# Mutating a nanobody against a clostridial Asp23/Gls24 family protein

## The starting design

The starting design was a 118-residue nanobody directed at an Asp23/Gls24 family envelope stress response protein from Clostridium sp. 'deep sea', possibly a single domain of it.

Target: MIVQNDLGNIVVSDEVIAQLSGNAAVESYGIVGMCSRSKLKDSIVELLGSDNISRGVEVHSQGDAVDIDLYVIVAYGIRVSEVAHNIMSKVKYIIESIVGIEVNSVNINVEGVRDK

Starting nanobody: QVQLVESGGGLVQAGGSLRLSCAASRSVLRIYEMGWYRQAPGKQRELVADIDDDDSTIYADSVKGRFTIARDNAKNTAYLQMNSLKPEDTAVYYCNAYYSRGRSRFLWGQGTQVTVSS

Folding the sequences together gives this model.
């Protein structure tokens, strides 16, 4: 990913975007944790640790912006739209302010629902 | 892959009405939630209305009594009836849905502009 800003062009890896996005997401109300986008069929969904958080994030570049897909477990009794809104607010703030890349969308794959 | 198809936005005079529609582009097994958030220039995206699969609704205080959300499960479509529109309702309205088609996903739509002139 190439970002133009006041300092010129900056090359930003999708991995950096994924890590920042995943870290922001796990701190959001209603998220139990991130999980891998690549998991075995019918296995128990395991939460990712901080060192592997990017495995639960897909980054898709669209020109100068990105679309982000997250893989998460949400808390029981929470409206997923509220969770997604909170995540999108955090992710946009962090990515746009720190990296300088526009976040077009944050969508989520809900792999499970658990108690907190 | 599923996309949310939005329609019904536009320019309207204060006191007028608009009806937004949001439909899944393909058949889904089940829709758990559909709704709208909106974002005015310089503001954060905010809840407008949401309806779940038990037809339980949530509305922002600023729209209660003026807006009504409903869903048509046969068409995988939600509707937002917006009455008594005010200039402060001007925003981009983003449809959202949480649904199952194999996996369970939450998606944002592309948004539709609603402009209410005084």
């Amino acid at each position: 990913m190439i970002v133009q800003n006041d300092l010129g062009n900056i090359v930003v890896s999708d991995e950096v975007i994924a890590q920042l996005s995943g870290n922001a997401a796990v701190e959001s109300y209603g998220i139990v944790g991130m999980c891998s986008r690549s998991k075995l069929k019918d296995s128990i969904v395991e939460l990712l640790g901080s060192d592997n958080i990017s495995r639960g994030v897909e980054v898709h570049s669209q020109g100068d912006a990105v679309d982000i897909d997250l893989y998460v477990i949400v808390a029981y009794g929470i409206r997923v739209s509220e969770v997604a809104h909170n995540i999108m607010s955090k992710v946009k703030y962090i990515i746009e302010s720190i990296v300088g890349i526009e976040v077009n969308s944050v969508n989520i794959n809900v792999e499970g629902v658990r108690d907190k | 892959q599923v996309q949310l198809v939005e329609s019904g936005g536009g320019l309207v005079q204060a006191g007028g009405s608009l009806r937004l529609s949001c439909a899944a582009s393909r058949s889904v097994l089940r829709i758990y939630e559909m709704g709208w958030y909106r974002q005015a220039p310089g503001k954060q995206r905010e809840l407008v209305a949401d309806i779940d699969d038990d037809d339980s609704t949530i509305y922002a205080d600023s729209v209660k009594g003026r807006f009504t959300i409903a869903r048509d499960n046969a068409k995988n479509t939600a509707y937002l009836q917006m009455n008594s529109l005010k200039p402060e309702d001007t925003a981009v309205y983003y449809c959202n849905a949480y649904y199952s088609r194999g996996r369970s996903r939450f998606l944002w739509g592309q948004g539709t502009q609603v402009t209410v002139s005084s």

All structures and binding outcomes here were computed from models of the two proteins together, and none was measured. Residues are numbered sequentially along each chain, without an antibody numbering scheme.

The nanobody lay across a helix and a strand of the target. Its CDR3 formed backbone hydrogen bonds with target Ile108 and Val110 in the strand, while CDR1 and CDR2 surrounded target Arg79, just before the helix. Framework residues Tyr37, Arg45 and Trp108 rested farther along the helix, around target His85 and Met88.

Each variant was made from, and compared with, the baseline, meaning the best design up to that point. Mutations always refer to the nanobody.

## Glu33Val/Ile58Met

Glu33 in CDR1 lay against target Arg79 and Val80 and hydrogen-bonded to the Val80 and Ser81 backbone and the Ser81 side chain. Ile58 in CDR2 also touched Arg79. With valine and methionine in their places, the variant came out far behind in the prediction, and its position was uncertain. Valine cannot accept those hydrogen bonds, which may have been the cost.

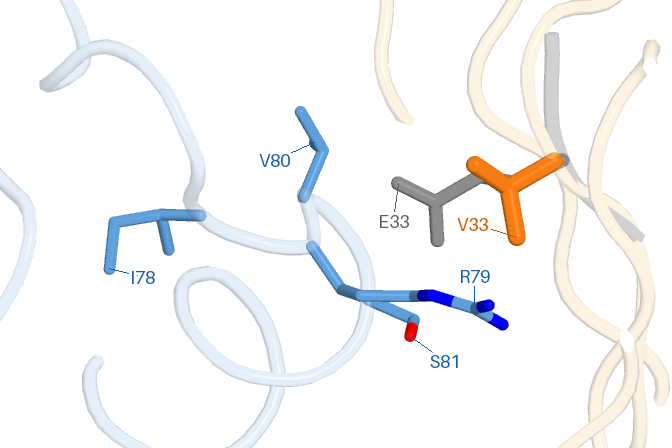
Glu33Val is overlaid on the baseline pose near target Arg79, Val80 and Ser81, with the old side chain gray, the new one orange and target residues blue. Only one of the repeated predictions is pictured each time, with dashes for its possible hydrogen bonds; only those that persist from model to model count as bonds in the text.

## Phe106Tyr/Leu107His

In CDR3, Phe106 nestled against target Val80, Ser81 and Ala84, with its backbone bonded to Ile108, while Leu107 touched target Asn107. The prediction put the tyrosine and histidine pair far behind, without a reliable placement. Both add polarity, and a hydroxyl may fit poorly on the largely nonpolar patch under Phe106.

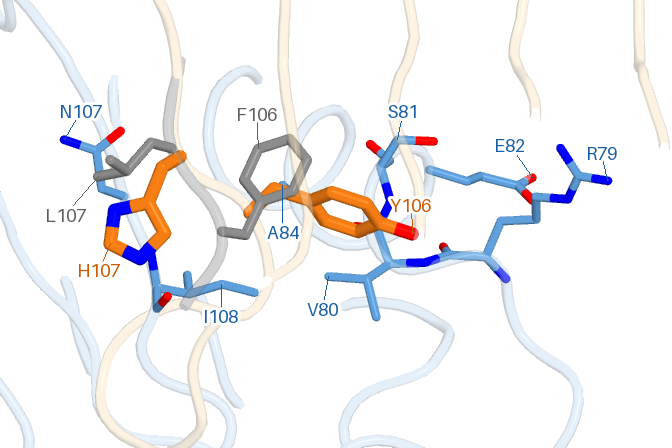
Phe106Tyr/Leu107His is overlaid on the baseline pose beside target Val80, Ala84, Asn107 and Ile108.

## Phe106Arg/Leu107Tyr

The same residues, contacting the target's helix and strand, became arginine and tyrosine. This variant also fell far behind in the prediction. No dependable complex emerged, perhaps because burying a charge against target Val80 and Ala84 is costly.

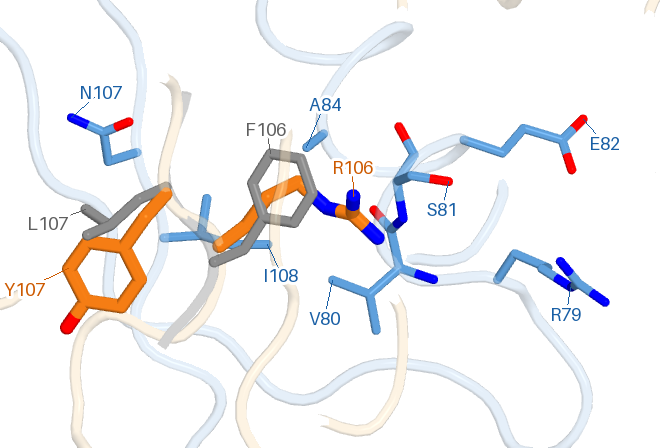
Phe106Arg/Leu107Tyr is overlaid on the baseline pose near target Val80, Ala84 and Asn107.

## Glu33Arg/Arg105Asn

Glu33 capped the start of the target helix, and Arg105 in CDR3 formed a salt bridge with target Asp69 while lying on Asn109. Changing them to arginine and asparagine left the variant far behind, with no settled predicted pose. A positive charge beside target Arg79 and the removal of the Asp69 pairing could each have hurt.

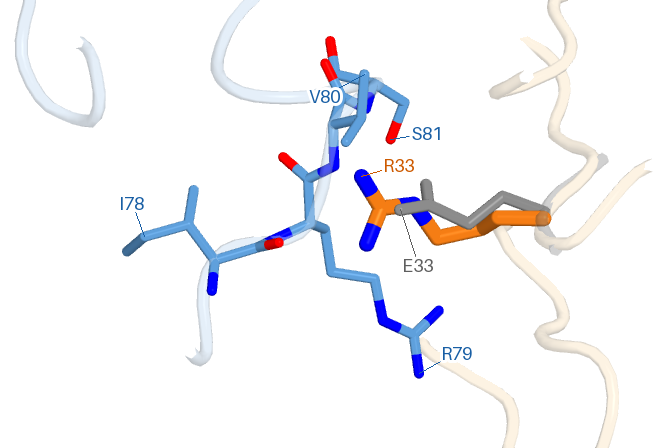
Glu33Arg is overlaid on the baseline pose beside target Arg79, Val80 and Ser81.

## Ser56Ala/Phe106Leu

Ser56 in CDR2 hydrogen-bonded to target Arg79 through both backbone and side chain, and Phe106 covered target Val80 and Ala84. The alanine and leucine variant came out far behind in the prediction and could not be placed reliably. Alanine lacks the hydroxyl, and leucine, although hydrophobic, may not replace a broad, flat ring.

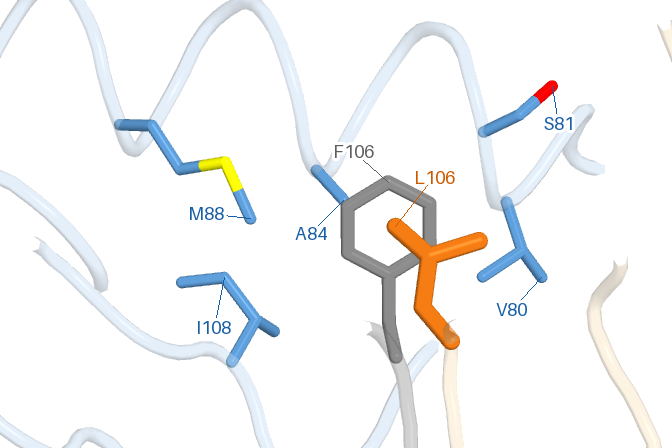
Phe106Leu is shown with target Val80, Ser81, Ala84, Met88 and Ile108.

## Asp50Gln/Phe106Leu

Here leucine at the Phe106 helix contact accompanied glutamine at Asp50, a CDR2 residue that formed a salt bridge with target Arg79 and hydrogen-bonded to Ser81. The predicted result was again far behind, the pose unresolved. Leucine was common to this variant and the previous one, making it a suspect, though glutamine may also have been too long.

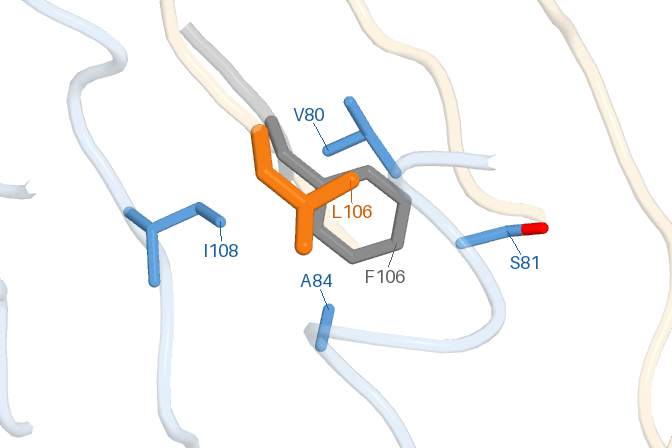
Phe106Leu is overlaid on the baseline pose against target Val80, Ser81, Ala84 and Ile108.

## Glu33Asp/Asp50Tyr

Both acidic residues contacted target Arg79 and Ser81. Shortening Glu33 to aspartate and enlarging Asp50 to tyrosine put the variant far behind in the prediction, with no convincing arrangement. Aspartate keeps the charge but may not reach the helix backbone, and tyrosine may crowd the site.

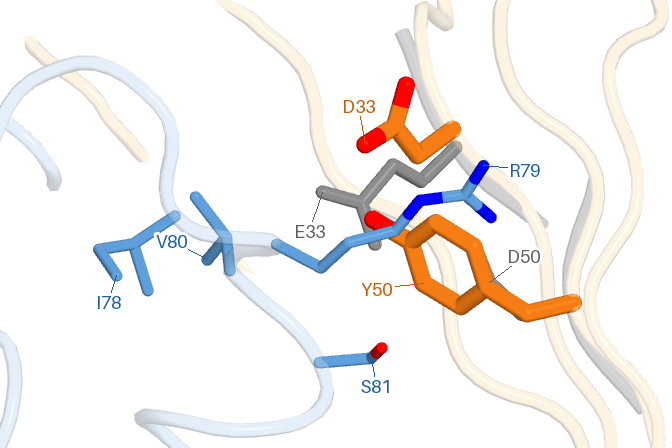
Glu33Asp/Asp50Tyr is overlaid on the baseline pose near target Arg79, Val80 and Ser81.

## Asp50Asn/Ile58Arg

Asp50, paired with target Arg79, became its neutral counterpart asparagine, and Ile58, resting on the same arginine, became arginine itself. This variant came out ahead in the prediction and became the baseline.

Asn50 hydrogen-bonded to target Arg79, and nanobody Glu33 gained a salt bridge to it, although Ser56 lost its backbone bond there. Arg58 lay against Arg79 despite their like charges and formed a salt bridge with target Glu82. Recruiting this acidic helix residue plausibly helped, though neither mutation was tested alone.

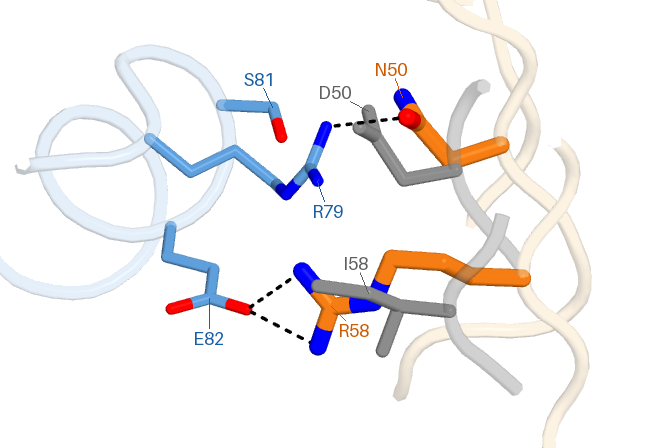
Asp50Asn/Ile58Arg is shown with target Arg79, Ser81 and Glu82.

## Ser104Val/Arg105Glu

In CDR3, Ser104 bonded backbone to backbone with target Val110, and Arg105 paired with target Asp69. With valine and glutamate substituted, the variant landed far behind the new baseline in the prediction. Its pose was unreliable, but placing an acid opposite Asp69 would be expected to turn attraction into repulsion.

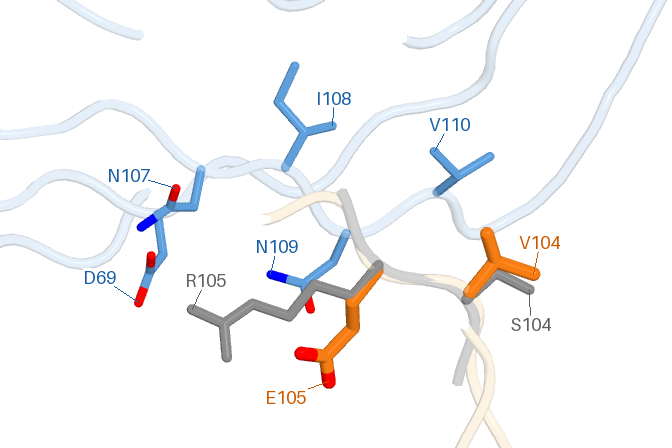
Ser104Val/Arg105Glu is overlaid on the baseline pose near target Asp69, Asn109 and Val110.

## Asn50Leu/Tyr98Arg

Asn50 hydrogen-bonded to target Arg79, while Tyr98 in CDR3 spanned target Val80 and Val110. The prediction placed the leucine and arginine variant far behind and gave it no firm position. Each change arguably mismatched its surroundings, putting a nonpolar group in a polar site and a charge against two valines.

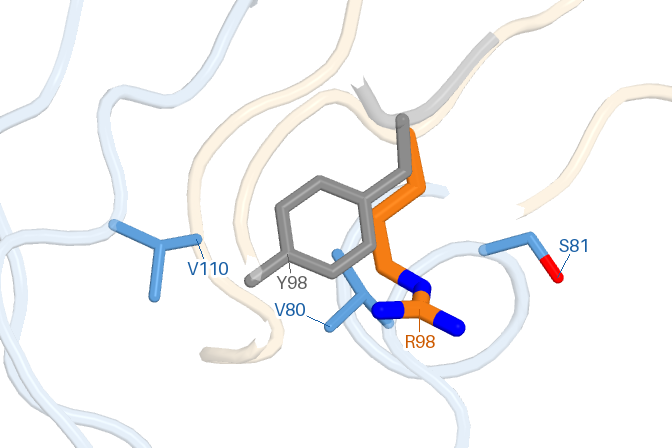
Tyr98Arg is overlaid on the baseline pose beside target Val80, Ser81 and Val110.

## Asp52Tyr/Ser104Tyr

Asp52 in CDR2 formed a salt bridge with target Arg79, and Ser104 made its backbone bond with target Val110. Tyrosine at both positions came out ahead in the prediction, and both mutations joined the baseline.

Tyr52 lay against target Arg79 and hydrogen-bonded to Glu82, while Tyr104 simply kept the backbone bond. Nanobody Glu33 exchanged its Arg79 salt bridge for close contact with Arg79 and Val80. Arg58 moved clear of target Arg79, although nanobody Arg103 came near another positive charge, target Arg37. An aromatic ring can sit favorably against arginine while its hydroxyl reaches an acid, so Tyr52 offered the more visible explanation, but its contribution was not isolated.

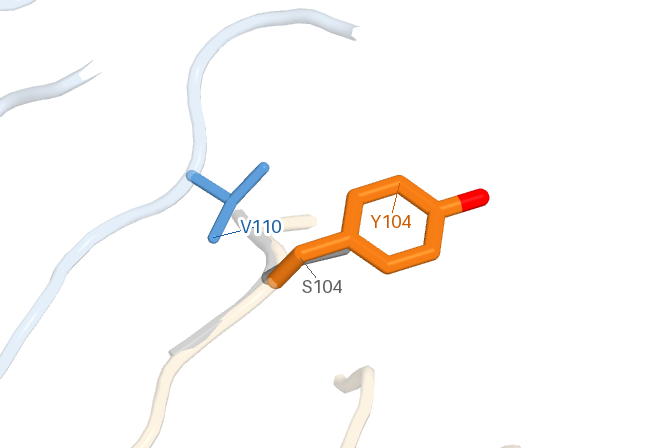
Ser104Tyr is shown beside target Val110.

## Tyr98Phe/Tyr104Ile

Tyr98 touched target Val80 and Val110, and Tyr104 bonded to the Val110 backbone. Phenylalanine and isoleucine took the variant far behind in the prediction, with no trustworthy pose. The contacts did not explain this, since phenylalanine keeps the ring and isoleucine could make the same backbone bond.

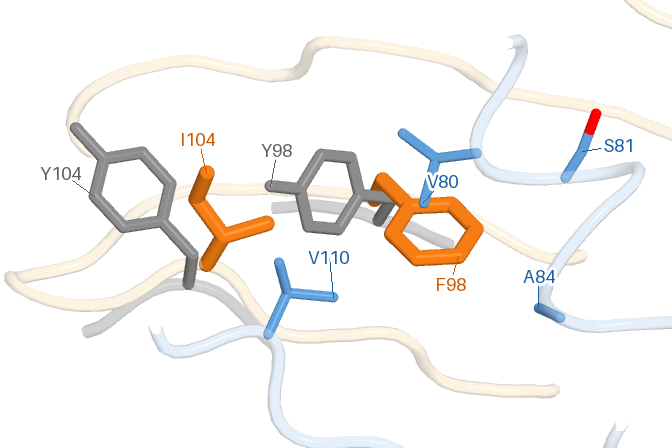
Tyr98Phe/Tyr104Ile is shown with target Val80, Ser81, Ala84 and Val110.

## Arg58Thr/Tyr98Ser

Arg58 paired with target Glu82, and Tyr98 covered target Val80 and Val110. Reduced to threonine and serine, they gave a variant that came out far behind and lacked a clear predicted placement. Neither short side chain was likely to reach the former partners.

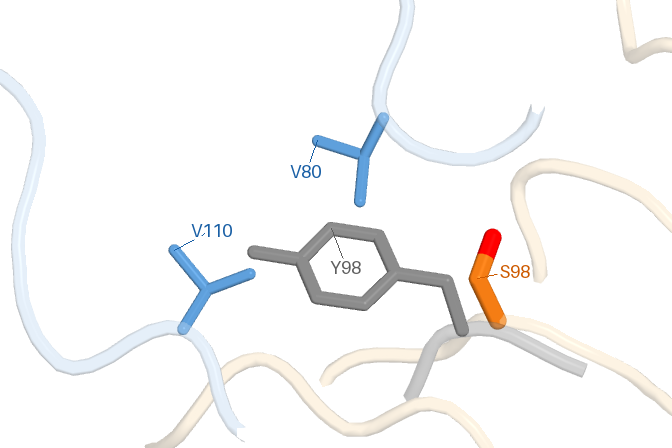
Tyr98Ser is shown with target Val80 and Val110.

## Phe106Asn/Leu107Phe

Phe106, on the target helix, became asparagine, and Leu107, on target Asn107, became phenylalanine. In the prediction this variant finished far behind, its orientation undetermined. A small amide probably covers target Val80 and Ala84 poorly, and a ring one position along a strand would point the other way.

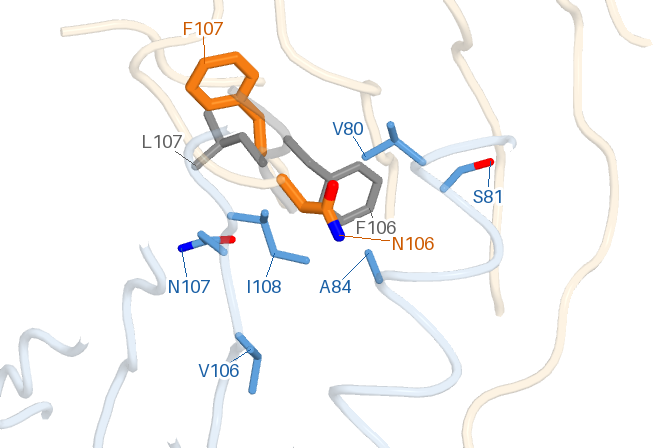
Phe106Asn/Leu107Phe is overlaid on the baseline pose near target Val80, Ala84, Asn107 and Ile108.

## Asn50Trp/Leu107Gly

Asn50, which in this baseline hydrogen-bonded to target Ser81, became tryptophan, and Leu107, against target Asn107, became glycine. The variant came out far behind in the prediction.

Trp50 pressed against target Ser81 and His85, while Gly107 only grazed Asn107. Nanobody Tyr37 gained a hydrogen bond to target His85, and Arg105 added contacts with target Asn107 and Asn109. However, Glu33 lost its packing on target Arg79 and Val80 and its bond to the Val80 backbone. The bulky ring may have disturbed that anchor, while glycine may have loosened CDR3.

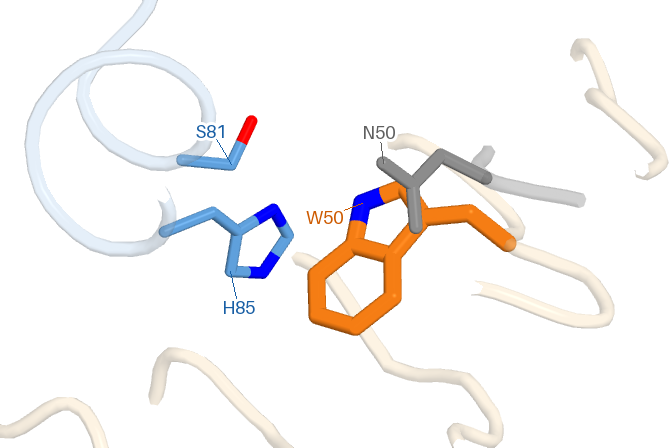
Asn50Trp is shown against target Ser81 and His85.

## Ser56Thr/Tyr98Asn

Ser56 hydrogen-bonded to target Arg79, and Tyr98 lay on target Val80 and Val110. Threonine and asparagine left the variant far behind in the prediction, with an uncertain pose. Because threonine retains a hydroxyl, the change at position 98 seemed the likelier cause.

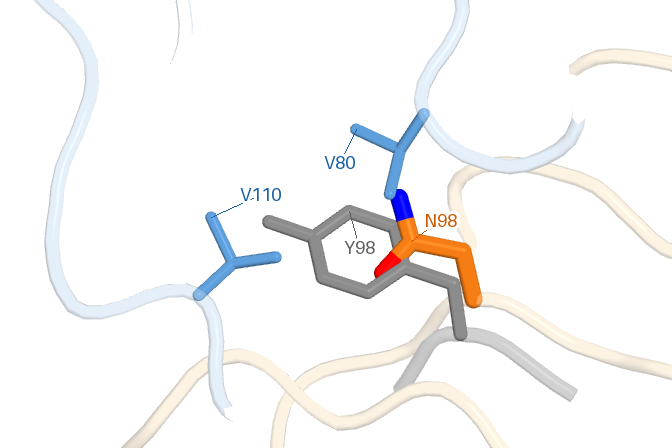
Tyr98Asn is shown near target Val80 and Val110.

## Tyr98Asn/Arg105Thr

Asparagine again replaced Tyr98 over the two target valines, now with threonine in place of Arg105, the partner of target Asp69. The prediction had this pair far behind, and no reliable complex formed. Giving up both a nonpolar contact and a salt bridge presumably undermined the hold of CDR3.

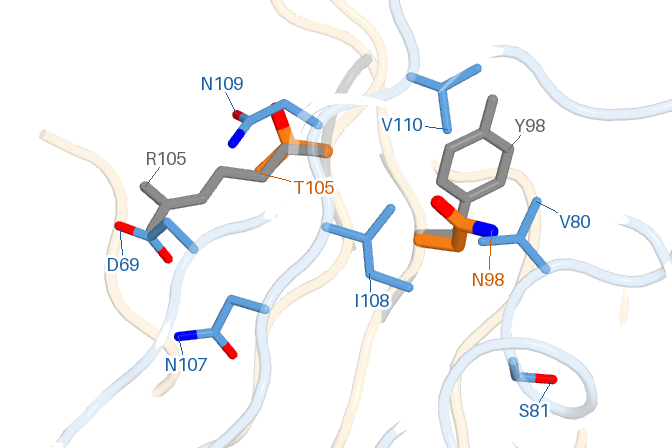
Tyr98Asn/Arg105Thr is overlaid on the baseline pose near target Asp69, Val80, Asn109 and Val110.

## Tyr104Leu/Leu107Met

Tyr104 bonded to the backbone of target Val110, and Leu107 touched target Asn107. With leucine and methionine there, the variant came out far behind in the prediction.

The nanobody adopted a different pose. Leu104 lay against target Val80 and Ile108 and bonded to the Ile108 backbone, much as Phe106 had done, while Met107 made no consistent contact. This suggested that CDR3 had slipped along the target strand into a less favorable pairing.

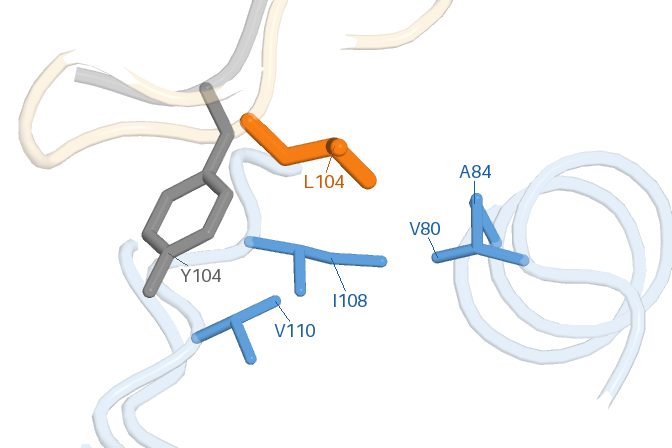
Tyr104Leu is shown with target Val80, Ala84, Ile108 and Val110, with the baseline nanobody overlaid on the new pose.

## The final design and what the target favors

The best design carried Asp50Asn/Asp52Tyr/Ile58Arg/Ser104Tyr. It came out far ahead of the starting design in the prediction, although its modeled interface was only moderately certain.

Final nanobody: QVQLVESGGGLVQAGGSLRLSCAASRSVLRIYEMGWYRQAPGKQRELVANIYDDDSTRYADSVKGRFTIARDNAKNTAYLQMNSLKPEDTAVYYCNAYYSRGRYRFLWGQGTQVTVSS

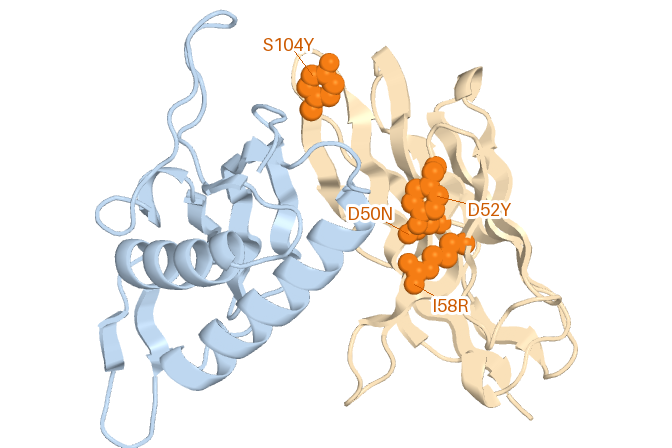
The whole final complex shows the target in pale blue and the nanobody in pale orange, with side chains that differ from the start as orange spheres.

Because mutations came in pairs, the preferences of single positions remain inferences. Along the target strand, the predictions favored keeping backbone bonds from nanobody positions 104, 106 and 108 to target Val110, Ile108, Val106 and Asn107. They favored Tyr98 and Phe106 over the nonpolar patch around target Val80, Ala84 and Val110, and Leu107 against target Asn107. Arg105 and Arg103 supplied positive partners for target Asp69 and Glu111, while framework Tyr37, Arg45 and Trp108 covered target His85 and Met88.

At the start of the helix, the predictions favored Glu33 as a cap, a small polar residue at position 50, and Ser56 beside target Arg79. The target's Arg79 did not appear to need surrounding with acids: the best design offered it a tyrosine ring at position 52 and engaged target Glu82 through that tyrosine and Arg58.

The predictions argued against bulky or nonpolar residues at position 50 and aliphatic ones at 104. They also disfavored replacing Glu33, Tyr98, Arg105, Phe106 or Leu107, since every variant that did so fell far behind, even when the substitution was conservative.